The target is a TfoX C-terminal domain-containing protein from Alphaproteobacteria, possibly just one domain of it: MPSPVSTIRNLGPAMEAAFARVDINSAEELRDLGADAAYARLLENGQRPHFIGYYVIVMGLQGRPWNDCKGEEKKALRKRFDALKAAHMDVGLSELEKILDEIGVRR

The starting binder is a nanobody, numbered sequentially rather than by an antibody scheme: EVKLVESGGGLVQPGGSLRLSCAASGSSSGLYLMGWYRQTPGKQRDLVADIDDDGDAYYGDSVKGRFTISRDNTKNTVYLQMNSLKPEDTAVYYCYGLGPDMEEYWGQGTQVTVSS

Co-folded model of the target and the binder:
């Protein structure tokens, strides 16, 4: 019984379309992957990173409004977001950049 | 449709200050986030600062300690106080807004020039 991604709290048609472009086509699939794996796919596909775009998903999967994200929880999520950016942005370009670095072309 | 209108750009000497303003109109709901990006020719837009509706601000490393972002939610307006300006701060500064469902809004840009 697949439900649209937009049935998840905080997520609407634009986020649903963004996830569809990375082959996440149901709320059930998004829940099974979890926020970090799902957001990593968006980053690898070139999604502009915004911390609130990440924690909106985290909160939504917990059934919570996005603006419940405060204090120590928000700080912890910032660390996770920064790690996701470091690990997943430019992954496809990273392989080419490794080759270019080996022959002395800048990254 | 949300519309972002910037003001406050201009020419200033190194060590000087400027204050940018950006007002959002056309939406009854507040934006999740408002902020500023800047761009020099041939480069990507870089985050300068942003601020959410709780007032939590985030700054790019190159402006930390010199720039202060603030937000007036009753006016849907964001401000950027830029102190201790350097020639490297010369850029087009774009107001940025992020709304529900991660919709992005951009202003037209305002030129800031820091010239010795």

The site combines a hydrophobic patch (target Met15, Ile52 and Trp66) with His50 and the basic residues Arg48, Lys74 and Arg78. Every structure and every change in binding described here is predicted by computation, and none is measured.

## Variant 1: E104Q

Binder Glu104, in CDR3, forms a salt bridge with target Arg48 and a hydrogen bond to His50. With glutamine, the modelled interaction is weaker than the starting design's. No reliable pose emerges, but losing the charge that pairs with Arg48 is a plausible cause.

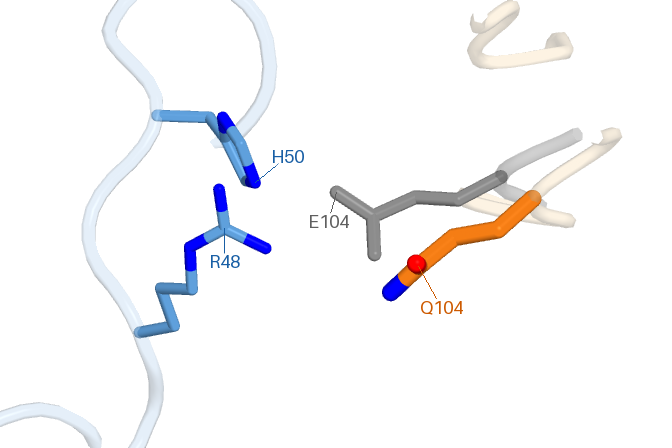
E104Q beside target Arg48 and His50, with the old side chain gray, the new one orange and target residues blue. Throughout, dashed lines are the polar contacts of just the one model drawn; the text follows the consensus of the predictions, so the two can differ.

## Variant 2: Y96K

Binder Tyr96, also in CDR3, rests against target His50 and hydrogen-bonds to it. Lysine weakens the modelled interaction. The pose is uncertain, though a flexible cation probably substitutes poorly for a ring on this basic surface.

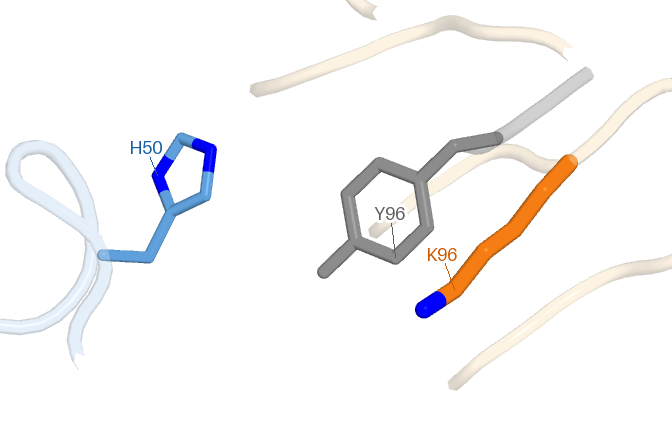
Y96K beside target His50.

## Variant 3: D56G and Y96G

These mutations remove the CDR2 Asp56 side chain, paired with target Lys74, and the Tyr96 ring on target His50. The modelled interaction gets weaker. The binder cannot be placed with confidence, and either loss could be responsible.

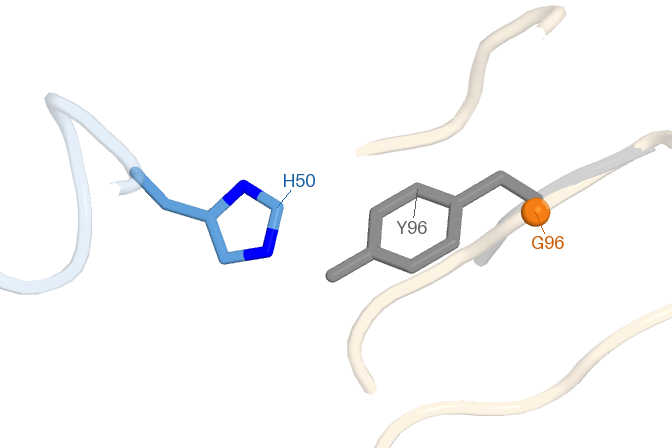
Y96G near target His50, with the variant overlaid on the earlier design's pose.

## Variant 4: S28T and Y32I

In CDR1, Ser28 has no lasting target contact, while Tyr32 lies against target Ile52 and Trp66. The modelled interaction gets stronger, and both mutations enter the running best. Thr28 still has no steady partner, and Ile32 meets the same residues as tyrosine. A compact hydrophobe may fit the patch better, although this variant does not separate the mutations.

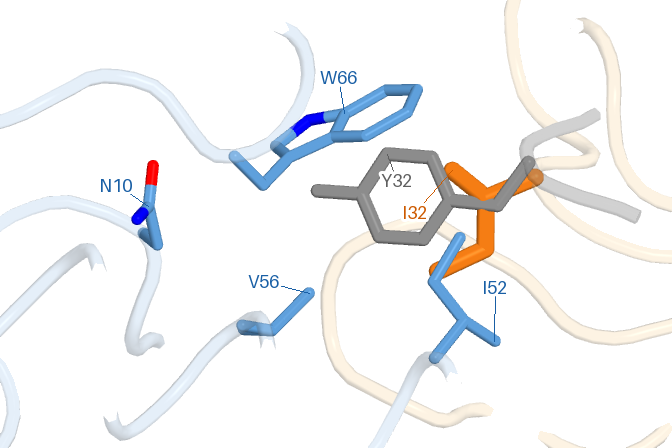
Y32I among target Asn10, Ile52, Val56 and Trp66.

## Variant 5: L33T

Binder Leu33, in CDR1, sits against target His50 and Ile52. Threonine gives a weaker modelled interaction than the running best. It only grazes Ile52, and binder Tyr96 loses its hydrogen bond to His50 and its contact with target Arg48. Binder Met102 now reaches Ile52, apparently without making up for the lost packing.

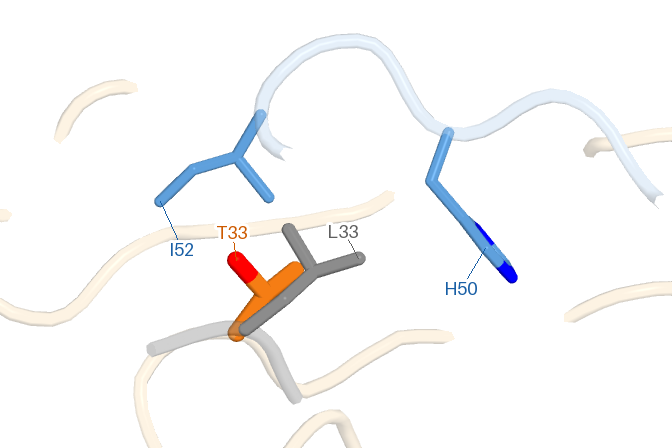
L33T beside target His50 and Ile52.

## Variant 6: E103I

Glu103, in CDR3, makes no persistent contact with the target. Isoleucine strengthens the modelled interaction and is carried forward. Ile103 just brushes target Ala14, while binder Asp101 loses contact with target Pro13. These contacts do not explain the gain.

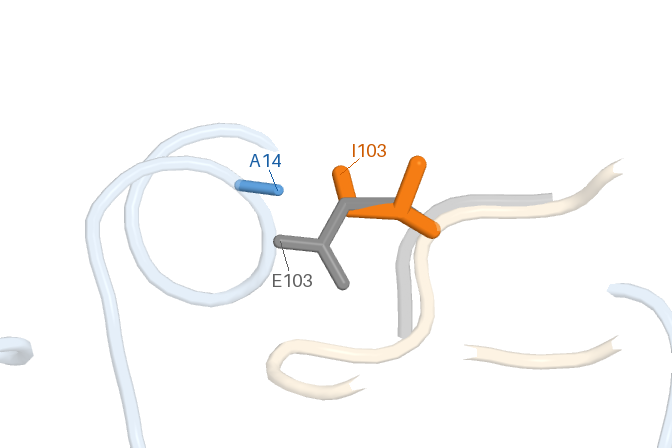
E103I near target Ala14.

## Variant 7: G99T and D101G

In CDR3, Gly99 has no steady partner, while Asp101 hydrogen-bonds to the backbone of target Gly12, Ala14 and Met15. The modelled interaction becomes much weaker. Thr99 finds no partner and Gly101 hardly reaches Ala14, though binder Pro100 gains contact with target Trp66. Aspartate suits the exposed amides at the start of a helix, so its loss is a likely cost, but replacing Gly99 could also strain the loop.

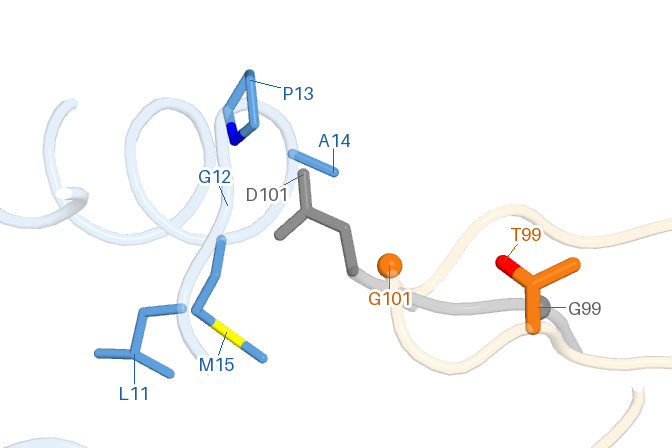
D101G and G99T near target Leu11, Gly12, Pro13, Ala14 and Met15.

## Variant 8: L33T and L98I

In the running best, binder Leu33 and CDR3 Leu98 both lean on target His50. Together the mutations make the modelled interaction stronger, so both are kept.

Ile98 stays on His50, and Thr33 grazes target Ile52. Binder Pro100 settles against Ile52 and Trp66, and binder Met102 reaches His50. Meanwhile, binder Tyr96 loses its His50 hydrogen bond and Arg48 contact, and binder Asp54 its salt bridge to target Lys70. Since L33T alone is unfavorable in an earlier background, Ile98 or the combination may help CDR3 pack differently.

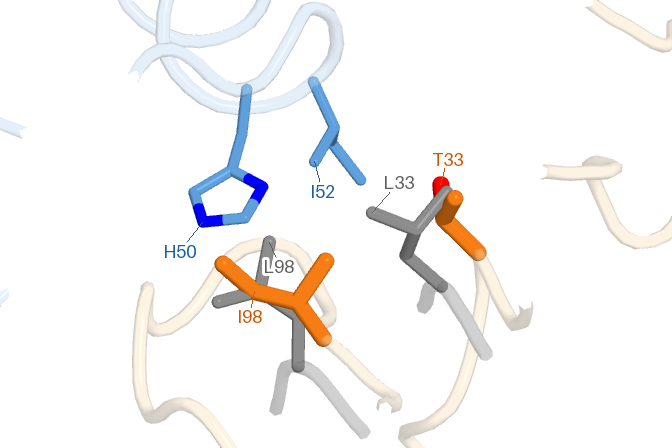
L98I and L33T beside target His50 and Ile52.

## Variant 9: Y96H

Binder Tyr96 now touches target His50 without the hydrogen bond. Histidine leaves the modelled interaction far weaker. The smaller ring scarcely reaches His50, and nearby packing rearranges: binder Ile98 and Met102 gain target Ile52, while Pro100 loses it and framework Tyr37 loses target Arg48. A salt bridge also appears between binder Asp50 and target Arg78. Tyrosine's bulk probably matters even without its hydrogen bond.

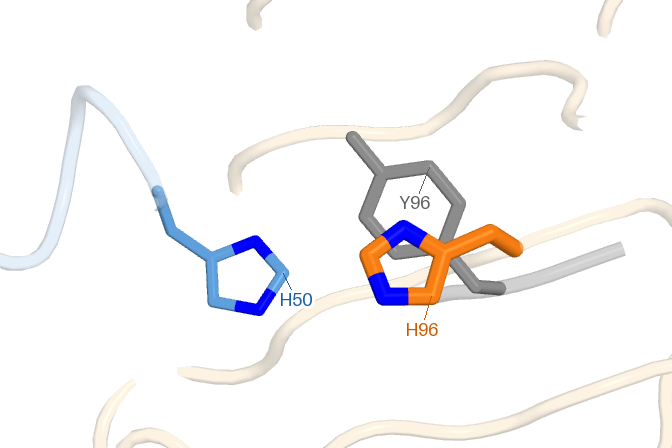
Y96H beside target His50.

## Variant 10: P100S

Pro100, in CDR3, lies against target Ile52 and Trp66. The modelled interaction weakens with serine, which keeps only Trp66. Proline likely offers both a nonpolar surface and a stiffer loop.

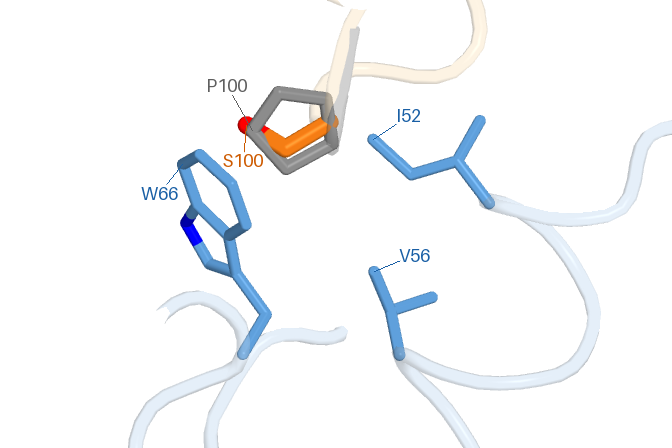
P100S near target Ile52, Val56 and Trp66.

## Variant 11: D56A and Y58I

In CDR2, Asp56 now only skims target Lys74, and Tyr58 lies along target Arg78. The result is a weaker modelled interaction. Ala56 has no steady contact, Ile58 still meets Arg78, and binder Asp53 pairs with Lys74, while binder Glu104 stops packing against target His50. A ring may suit arginine's flat face better, but the lost charge could matter too.

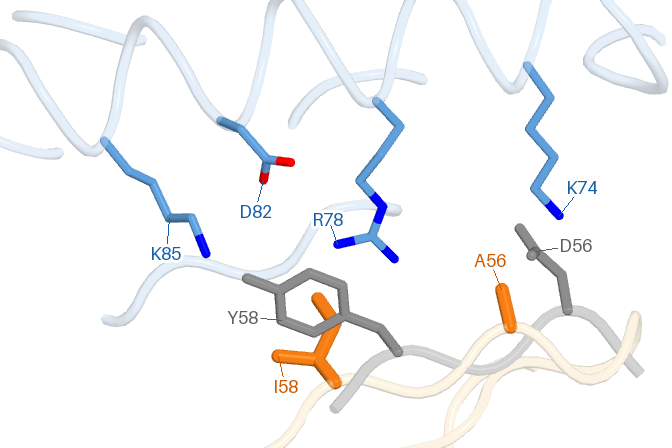
Y58I and D56A near target Lys74, Arg78, Asp82 and Lys85.

## Variant 12: P100Y and M102D

Binder Pro100 contacts target Ile52 and Trp66, and Met102 nestles against target Met15, His50 and Gly53. This pair weakens the modelled interaction sharply. Tyr100 touches target Asn10 and Trp66 but not Ile52. Asp102 keeps Met15 and Gly53, loses His50 and hydrogen-bonds to target Gln47. A charge in a largely nonpolar spot is probably costly, as replacing the proline may be.

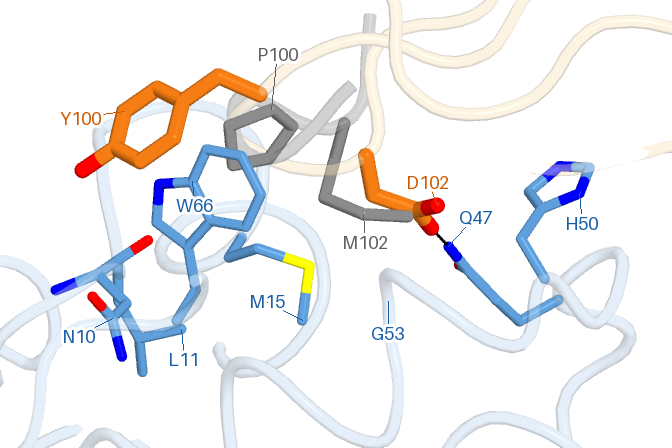
M102D and P100Y among target Asn10, Met15, Gln47, His50, Gly53 and Trp66.

## Variant 13: T33A and Y96G

Binder Thr33 brushes target Ile52, and Tyr96 rests on target His50. The modelled interaction is much weaker here. Ala33 keeps the light touch, Gly96 has no steady contact, and the pose shifts: binder Tyr37 moves from target Arg48 to His50, and Pro100 leaves the hydrophobic patch. The missing ring is a plausible cause given the other variants at 96, though T33A may contribute.

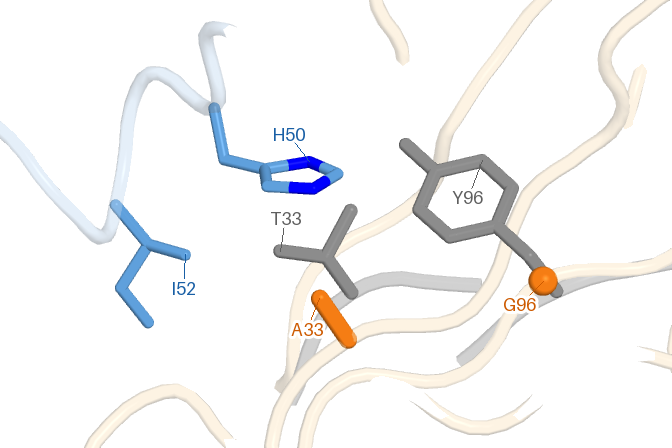
T33A and Y96G near target His50 and Ile52.

## Variant 14: I32L

Binder Ile32 sits against target Ile52 and Trp66. Its isomer leucine makes the modelled interaction far weaker. Leu32 reaches both residues, but binder Pro100 loses them and Met102 loses target His50. New polar contacts, from binder Asp54 to target Lys70 and from Asp101 to the target Gly12 backbone, do not appear to compensate. The branching at 32 may govern how CDR3 fits alongside.

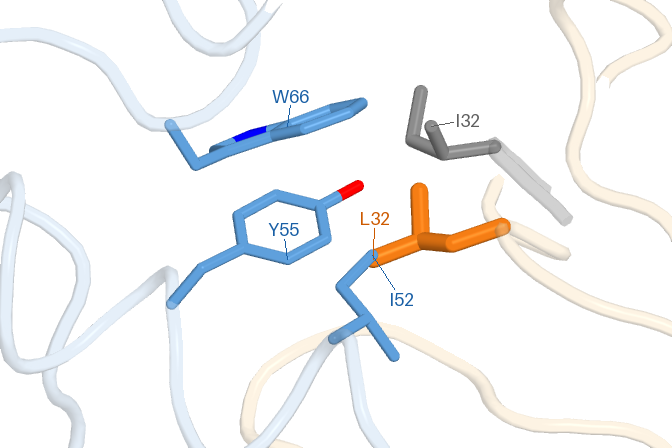
I32L beside target Ile52, Tyr55 and Trp66.

## Variant 15: D54P and D56S

In CDR2, Asp54 forms a salt bridge with target Lys74, which Asp56 touches lightly. A large weakening of the modelled interaction follows. Pro54 has no lasting contact, Ser56 rests on Lys74, and binder Pro100 loses target Ile52. Binder Asp50 and Asp52 gain polar contacts with target Arg78 and Tyr55, respectively. Reduced negative charge, proline's backbone constraint or both could explain the result.

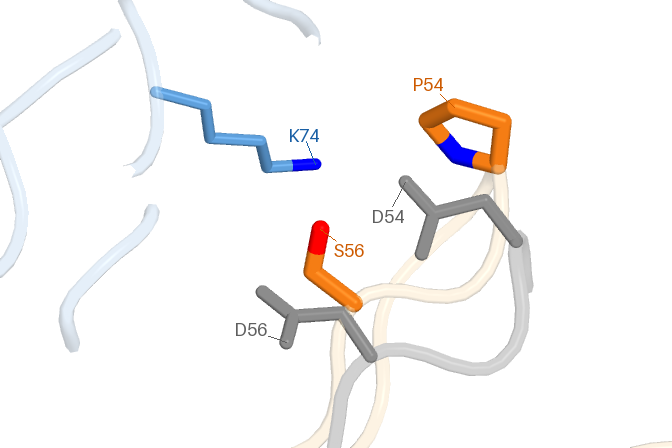
D56S and D54P beside target Lys74.

## Variant 16: I32Y

This mutation restores the original tyrosine where binder Ile32 meets target Ile52 and Trp66. The modelled interaction gets weaker. Tyr32 keeps both partners but, as with leucine, binder Pro100 loses them and Met102 leaves target His50. Because Thr28 stays in place, this supports Ile32 as a source of the gain in variant 4.

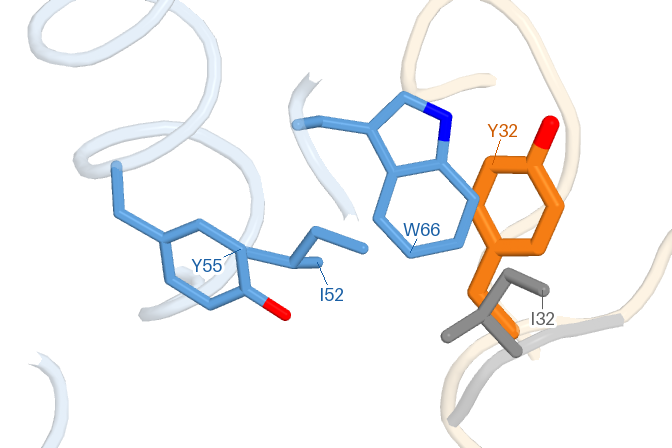
I32Y beside target Ile52, Tyr55 and Trp66.

## What the predictions favor

The best design is variant 8, carrying S28T, Y32I, L33T, L98I and E103I. Its interface is confidently predicted, and its modelled interaction is much stronger than the starting design's.

Its sequence is: EVKLVESGGGLVQPGGSLRLSCAASGSTSGLITMGWYRQTPGKQRDLVADIDDDGDAYYGDSVKGRFTISRDNTKNTVYLQMNSLKPEDTAVYYCYGIGPDMIEYWGQGTQVTVSS

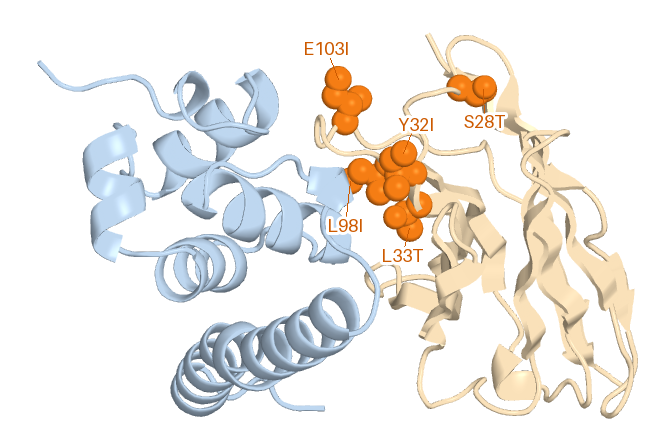
The final complex, with the target pale blue, the binder pale orange and side chains that differ from the start as orange spheres.

The predictions favor compact nonpolar side chains against target Ile52 and Trp66, specifically binder Ile32 and Pro100. Around target His50, they favor the large ring of binder Tyr96, accompanied by hydrophobic Ile98 and Met102. Thr33 is favored only in combination with Ile98.

The target's basic residues are best met by acids and aromatic rings: binder Glu104, Tyr37 and Trp106 at Arg48, binder Asp52 and Asp54 at Lys74, and binder Tyr58 at Arg78.

The models argue against neutralizing Glu104, shrinking or charging position 96, serine at 100, and leucine or tyrosine at 32. Stripping acids from CDR2, replacing Tyr58 or Asp101, and charging position 102 also look unfavorable, though that evidence comes from paired mutations.